# A nanobody against Helicobacter ribosome-binding factor A

Target, ribosome-binding factor A from Helicobacter: MNIKQQRTESMLQEILSGALSQLNDTQINSLSITDVKCSKGKQSAEVFIEATDISPNERKLIVQKLNKAQGILKDYILSSTQWFRAPNLRFSFDDSLKNANTLDSIFAQIAKEKSSKN

Starting nanobody: QVKLQQSGGGLVQPGGSLRLSCAASESTFKFPPMGWYRQAPGNQRELVATIGYYGRIKYADSVKGRFTISRDNAKNTVYLQMNNLEPGDTAVYYCNLSVLAGLTGRAQYWGQGTQVTVSS

The two are predicted to dock like this:
């Protein structure tokens, strides 16, 4: 991953975090973005949302609301940057903290440590 | 609710300069676009300039080359440097902050306005 792509992803995370916090919807304005992964050329971006304490039914509703907001979120990105085009946004939930606490995560870390010693 | 504190303005001769500033109060909104509009008597309020958080700038054609918008993101403050002022620039200038509202729209916050008068 190059410096320009890392900068783009950081800017998108900051801009979108600010945008979500502005929406007058308590389910949306409390969300935390954990990461943004942008395609080459900024055609698309995957936005990862912290999943802690958000039920599967809530997640489905949140994604529907965020997809409904796709247009104004893209316009917000354009109004905030010097970019010619905003990426298409895809929203996913990040269960990283939950996964880090499972036994599978522990075994994966052990395997990784074993591999790097070799 | 955000409040916009405007300062600057006043009376100036043609060819003169003024600097307007506008600070957003303690704001729960992050990274909003900000800008300046103006309204002369008998006219509709018109765009002068806007600036996005990461530097996207737009000017009205009538002020391009003479006015410069800038912002200090740490202070949530936007500035308008007005050079080579003309009598046609006489108007009340309004600071603007544009935020997202609901899932499909925006809401606008406005300063109280600052009179700029250009006359000999």
């Amino acid at each position: 991953m190059n410096i320009k792509q890392q900068r783009t992803e950081s800017m998108l995370q900051e801009i979108l975090s600010g945008a979500l916090s502005q929406l007058n919807d308590t389910q949306i304005n409390s969300l935390s973005i954990t990461d943004v992964k942008c395609s080459k050329g900024k055609q698309s971006a995957e936005v990862f949302i912290e999943a802690t304490d958000i039920s599967p039914n809530e997640r489905k509703l949140i994604v529907q609301k965020l997809n409904k907001a796709q247009g104004i979120l893209k316009d917000y990105i354009l109004s905030s940057t010097q970019w010619f085009r905003a990426p298409n946004l895809r929203f996913s939930f990040d269960d990283s903290l939950k996964n880090a606490n499972t036994l599978d995560s522990i075994f994966a870390q052990i395997a990784k440590e074993k591999s790097s010693k070799n | 609710q955000v409040k916009l504190q405007q300062s600057g303005g006043g009376l100036v001769q043609p060819g003169g300069s003024l600097r307007l500033s506008c600070a957003a109060s303690e704001s729960t909104f992050k990274f909003p676009p900000m800008g300046w509009y103006r309204q002369a008597p008998g006219n509709q309020r018109e765009l002068v300039a806007t600036i996005g958080y990461y530097g996207r700038i737009k000017y009205a054609d009538s002020v391009k080359g003479r006015f410069t918008i800038s912002r200090d993101n740490a202070k949530n403050t936007v500035y308008l440097q007005m050079n080579n002022l003309e009598p046609g620039d006489t108007a009340v200038y309004y600071c603007n902050l544009s935020v997202l509202a609901g899932l499909t729209g925006r809401a606008q916050y406005w300063g109280q306005g600052t009179q700029v008068t250009v006359s000999s």

All structures and binding outcomes described here were computed, not measured.

## Across the CDR loops

The first variant changed the binder's Pro33 to Arg in CDR1 and Gly55 to Asn in CDR2 (numbering runs sequentially along each chain). Against the starting nanobody, the predicted advantage in binding went to the start, which remained the working design. Neither could be placed reliably on the target, so no contact explained the difference.

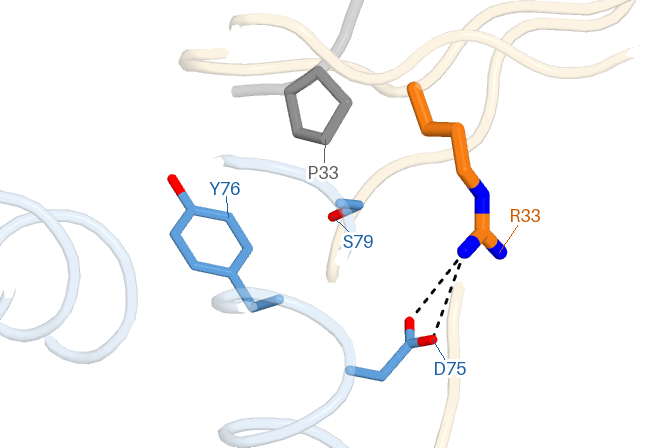
Pro33 to Arg near the target's Asp75, Tyr76 and Ser79, with the old side chain gray, the new one orange and target residues blue. These views use one predicted model apiece and draw its polar contacts as dashes; the text goes by what most predictions agree on, which may be fewer bonds.

With Lys30 to Tyr in CDR1, plus Tyr54 to Gln and Arg56 to Lys in CDR2, the binder was predicted to bind less strongly. Lysine kept a long, positive side chain at position 56, but the placement stayed uncertain and no single mutation could be blamed.

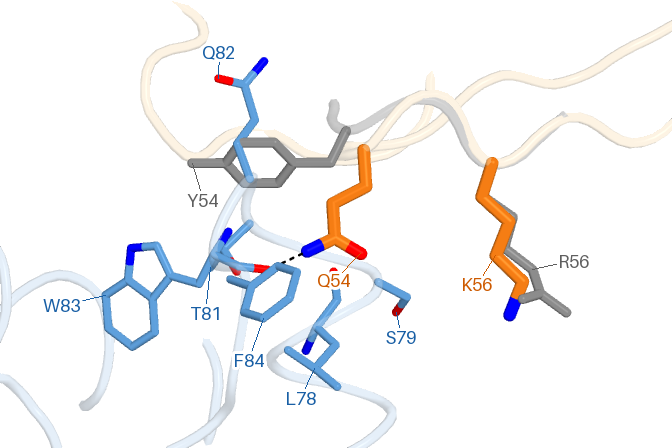
Tyr54 to Gln and Arg56 to Lys near the target's Ser79, Thr81 and Gln82, with the old binder laid onto the new pose.

Following Gly52 to Thr in CDR2 and Thr104 to Glu in CDR3, the binder was expected to hold the target less tightly. These added a branched side chain and a negative charge, without producing a trustworthy model of the complex.

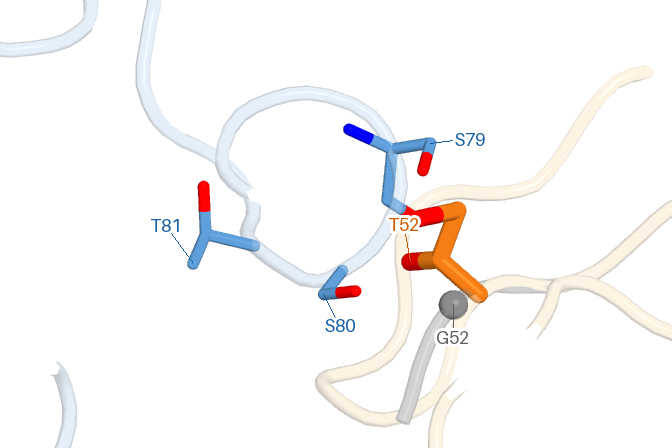
Gly52 to Thr near the target's Ser79, Ser80 and Thr81.

With Leu103 to Ser in CDR3, the modelled complex seemed more loosely bound. Losing a hydrophobic side chain may have mattered, although the binding geometry was too uncertain to show how.

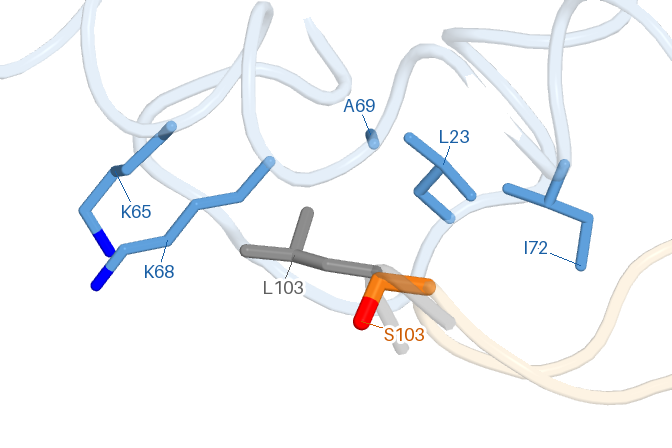
Leu103 to Ser near the target's Leu23, Lys65, Lys68, Ala69 and Ile72.

The predicted effect of Pro32 to Ala, Tyr54 to Asn and Leu100 to Val, one mutation in each loop, was a reduction in binding. Together they trimmed nonpolar surface, but there was still no dependable interface in which to trace the loss.

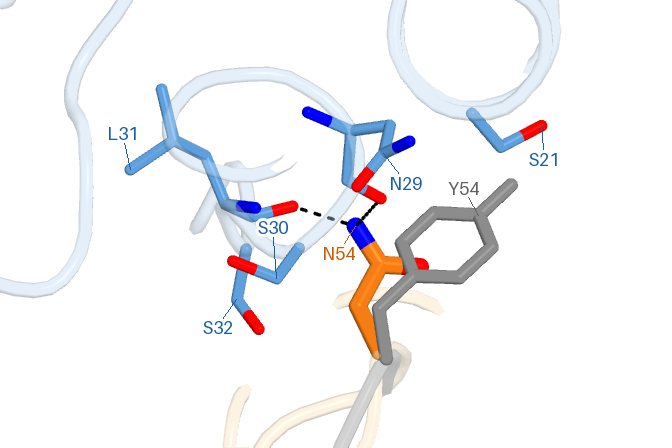
Tyr54 to Asn near the target's Ser21, Asn29, Ser30, Leu31 and Ser32, with the old binder laid onto the new pose.

With Phe29 to Ile, Gly55 to Pro and Gly105 to Gln in place, again one per loop, computed binding was weaker than for the working design. Replacing glycines restricts a backbone, though the unresolved docking left the cause open. The starting sequence was retained.

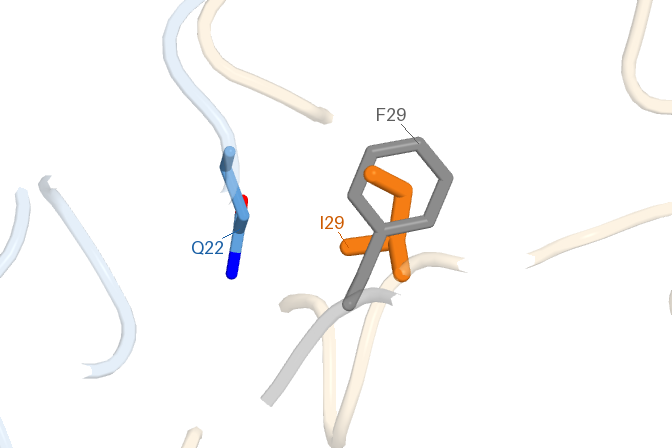
Phe29 to Ile near the target's Gln22.

## CDR2 position 56 and the CDR3 loop

Arg56 to Ala in CDR2, with Gly105 to Asn and Arg106 to Tyr in CDR3, was compared with the working design, and the predicted advantage went to the variant by a wide margin. The nanobody now had a credible position on the target. Its Ala56 rested against the target's Ser79 and Thr81, Tyr106 lay against the target's Ile72, and Asn105 grazed that same isoleucine.

A methyl group and an aromatic ring plausibly suited these uncharged residues better than long, charged arginines, though the credit could not be divided among the mutations. This variant became the working design.

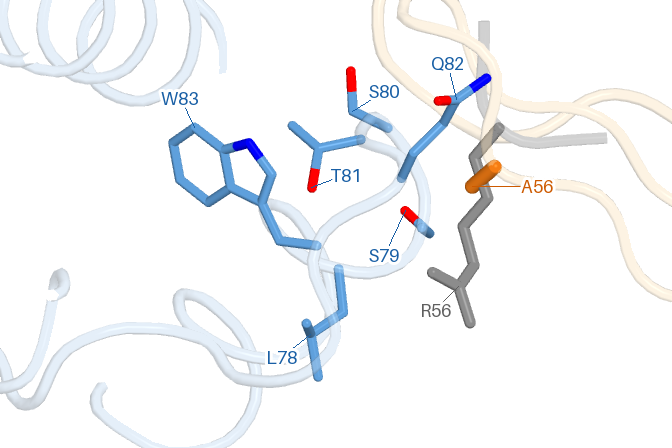
Arg56 to Ala beside the target's Ser79, Ser80, Thr81 and Gln82.

With Gly102 to Ser in CDR3, the binder was predicted to bind about as strongly as before. Like glycine, serine only brushed the target's Leu23, Asn24 and Ile72. The binder's Leu103 gained contact with the target's Leu23 while its Thr104 lost contact with the target's Lys68, perhaps an even trade. Gly102 was kept.

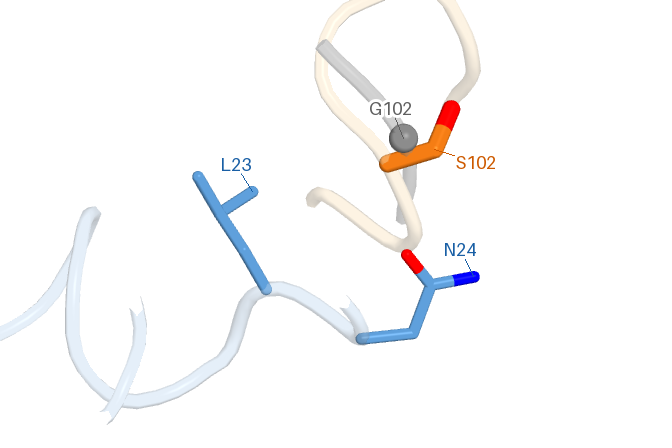
Gly102 to Ser beside the target's Leu23 and Asn24.

Following Ser98 to Arg in CDR3, the binder was expected to hold the target more tightly. Serine had made no lasting contact, whereas the longer arginine just reached the target's Ser79. The binder's Tyr106 also gained a hydrogen bond to the backbone of the target's Ile72, while the backbone of its Ala101 lost one to the target's Asn24. The extra reach may have helped, although such a light touch explained little by itself. Arg98 joined the working design.

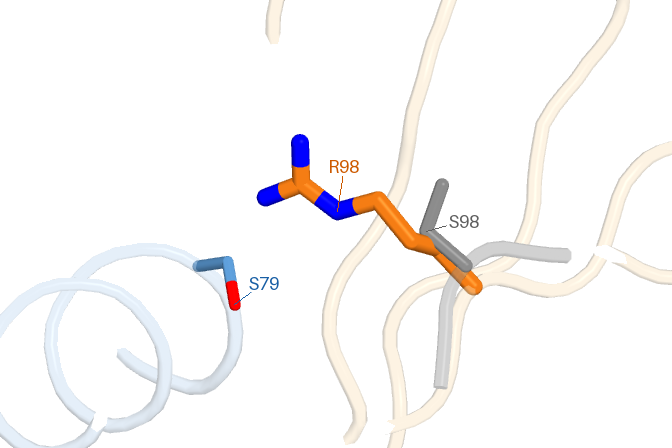
Ser98 to Arg beside the target's Ser79.

With Ala56 to Thr in CDR2, the modelled complex seemed far more loosely bound. Alanine had sat against the target's Ser79 and Thr81. Threonine instead lay against Thr81 and Gln82 and hydrogen-bonded to their backbone. In CDR1, the binder's Lys30 gained backbone hydrogen bonds to the target's Gln22 and Tyr76, and its Phe31 gained one to Tyr76.

The added bonds did not account for the loss. One reading is that the branched side chain pushed the binder out of a better seat beside the target's Ser79. Ala56 stayed.

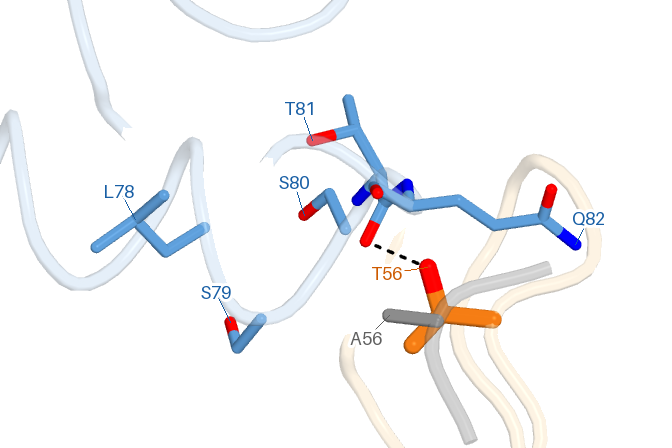
Ala56 to Thr beside the target's Ser79, Thr81 and Gln82.

The predicted effect of Tyr106 to Ile in CDR3 was a reduction in binding. Tyrosine had covered the target's Ile72 and hydrogen-bonded to its backbone, while the shorter isoleucine kept no persistent contact. A new backbone hydrogen bond from the binder's Lys30 to the target's Tyr76, and new contact between its Val99 and the target's Gln22, apparently did not compensate. The mutation was dropped.

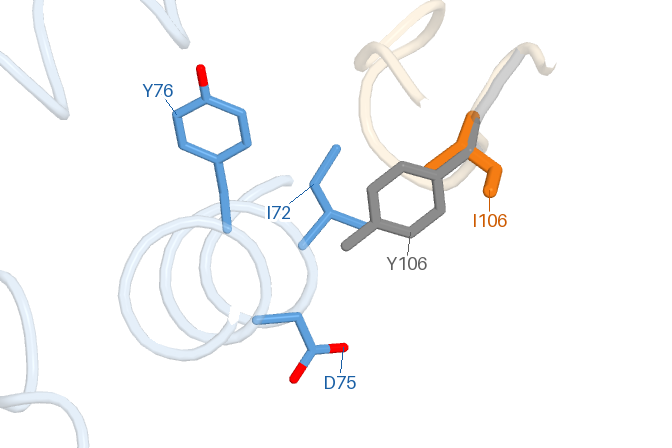
Tyr106 to Ile near the target's Ile72, Asp75 and Tyr76.

## Positions 29 and 53, and the side of CDR3

With Phe29 to Thr in CDR1 and Tyr53 to Asn in CDR2, computed binding was weaker than for the working design. The phenylalanine ring had leaned on the target's Gln22, and threonine lost that contact. Position 53 only skimmed the target's Ser80 with either side chain. The missing ring at 29 was thus the likelier cause, though it was not tested alone. Neither mutation was kept.

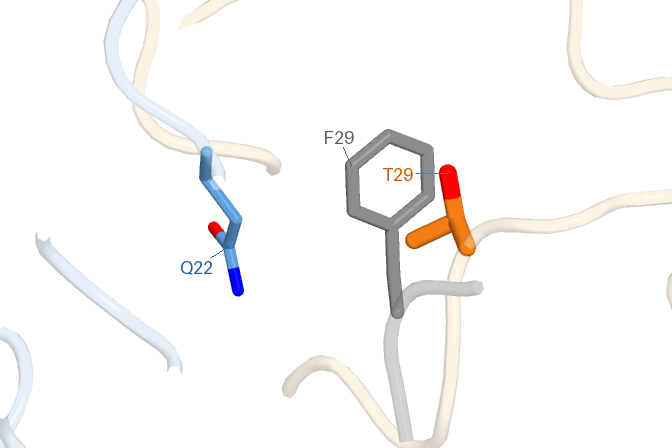
Phe29 to Thr near the target's Gln22.

For Asn105 to His in CDR3, the predicted advantage lay with the working design, which was retained. Both side chains made only glancing contact with the target's Ile72, but the binder's neighboring Tyr106 lost its hydrogen bond to the Ile72 backbone. The bulkier histidine may have disturbed the loop while adding nothing of its own.

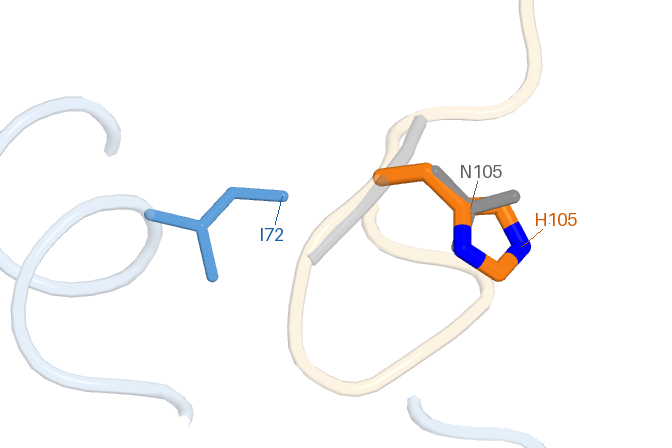
Asn105 to His beside the target's Ile72.

With Tyr106 to Leu, the binder was predicted to bind much less strongly. Leucine still nestled against the target's Ile72, but its side chain could not replace tyrosine's hydrogen bond. In CDR2, the binder's Tyr54 and Ala56 also lost their contacts with the target's Thr81 and Ser79, respectively.

Taken with the isoleucine result, this suggested that hydrophobicity alone was insufficient at 106, and that tyrosine's reach, flat ring or hydroxyl helped position the whole binder. Tyr106 stayed.

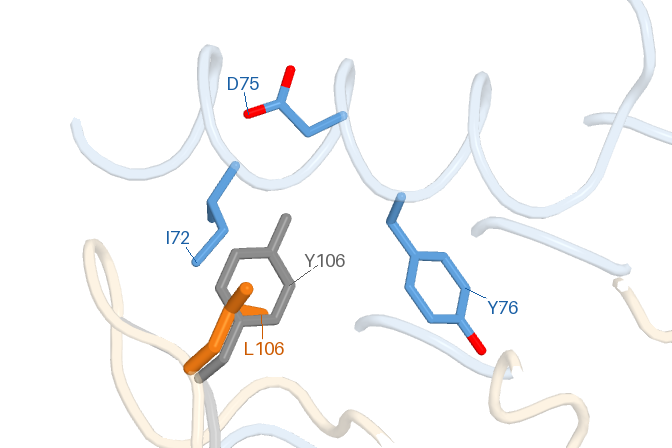
Tyr106 to Leu near the target's Ile72, Asp75 and Tyr76.

## CDR1 and the base of CDR3

Following Pro32 to Gly in CDR1, the binder was expected to hold the target more tightly. Proline had pressed against the target's Tyr76, whereas glycine hydrogen-bonded to it through the backbone. The binder's Gly55 gained a main-chain hydrogen bond with the backbone of the target's Ser80, and its Leu100 gained contact with the target's Gln22.

Glycine's flexibility and free backbone NH may have let the loops settle more favorably. The binder's Tyr106 lost its bond to the target's Ile72, so that particular bond was evidently dispensable. Gly32 was carried forward.

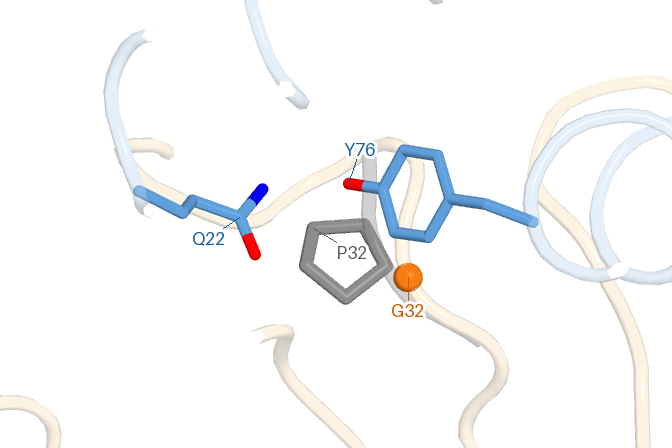
Pro32 to Gly beside the target's Gln22 and Tyr76.

With Phe29 to Tyr and Phe31 to Asn in CDR1, the modelled complex seemed more loosely bound. Tyr29 preserved the contact with the target's Gln22. Phe31 had lain against the target's Glu14, Ile15 and Tyr76, and Asn31 exchanged this for hydrogen bonds to the Glu14 backbone and, through its own backbone, to Tyr76.

CDR2 contacts shifted too. The binder's Tyr53 gained hydrogen bonds to the target's Glu14 and Ser80 backbone, its Gly55 switched from the target's Ser80 to Gln82, and its Ala56 left the target's Ser79 and Ser80. The polar gains probably could not repay the loss of the ring at 31, though that mutation was not isolated. Both phenylalanines were kept.

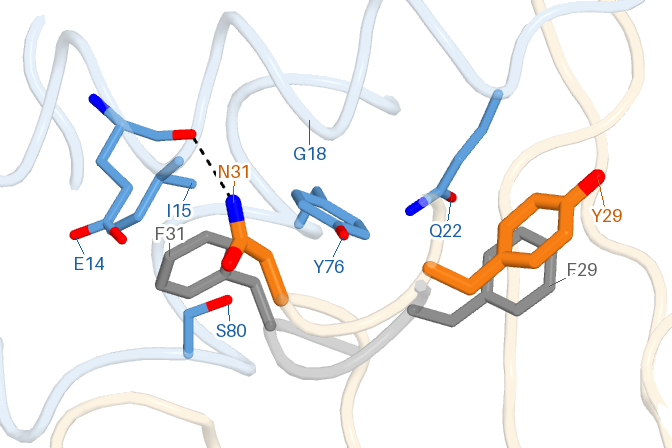
Phe31 to Asn and Phe29 to Tyr beside the target's Glu14, Ile15, Gln22 and Tyr76.

The predicted effect of Pro33 to Gln in CDR1 with Gln108 to His in CDR3 was an improvement in binding. Gln33 sat against the target's Ser79 as proline had, and neither residue at 108 engaged the target consistently. The binder's Arg98 gained a hydrogen bond to the target's Ser79 and its Tyr106 gained one to the backbone of the target's Tyr76, while its Ala56 lost contact with the target's Ser80. The benefit may therefore have been indirect, and could not be assigned to either mutation. Both were adopted.

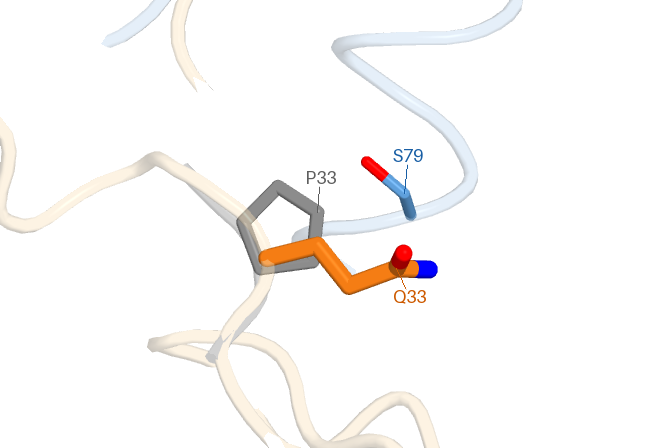
Pro33 to Gln beside the target's Ser79.

## The whole interface

That variant was the best overall, with a confidently modelled interface and far better predicted binding than the start. It carried Pro32 to Gly, Pro33 to Gln, Arg56 to Ala, Ser98 to Arg, Gly105 to Asn, Arg106 to Tyr and Gln108 to His.

Final nanobody: QVKLQQSGGGLVQPGGSLRLSCAASESTFKFGQMGWYRQAPGNQRELVATIGYYGAIKYADSVKGRFTISRDNAKNTVYLQMNNLEPGDTAVYYCNLRVLAGLTNYAHYWGQGTQVTVSS

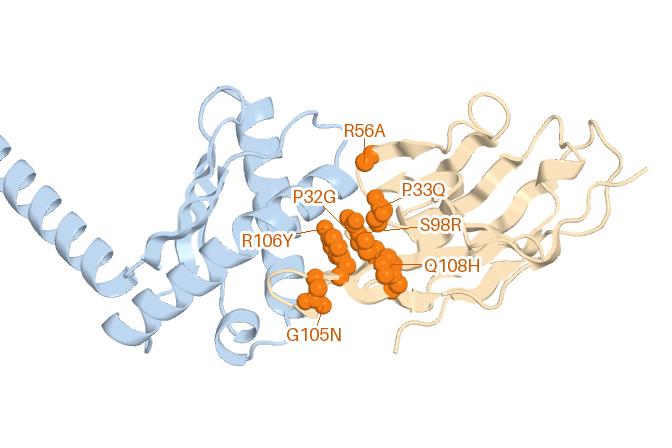
The whole final complex, with the target pale blue, the binder pale orange and side chains that differ from the start as orange spheres.

The predictions favored large nonpolar side chains against the target's helices. The binder's Phe31 covered the target's Glu14, Ile15 and Tyr76, and its Phe29 met Gln22. Its Leu100 lay among the target's Ala19, Gln22, Leu23, Ile72 and Tyr76, and its Leu103 against Lys65 and Ala69. The binder's Tyr54 contacted the target's Met11, Ile15 and Thr81 and hydrogen-bonded to Glu14. Most of these preferences rested on the final contacts and on combined mutations.

Single mutations gave firmer support at four binder positions. The predictions favored glycine over proline at 32, and a small alanine at 56 against the target's Ser79 and Thr81. They favored a long, positive arginine at 98, which finally formed a salt bridge with the target's Asp75 and a hydrogen bond to Ser79. At 106 they favored tyrosine, which combined contact with the target's Ile72 and hydrogen bonds to Asp75 and the Tyr76 backbone.

In the binder, the predictions argued against threonine at 56, leucine or isoleucine at 106, histidine at 105 and serine at 103. More tentatively, they argued against trading the CDR1 aromatic rings for small polar side chains, even where that brought new hydrogen bonds.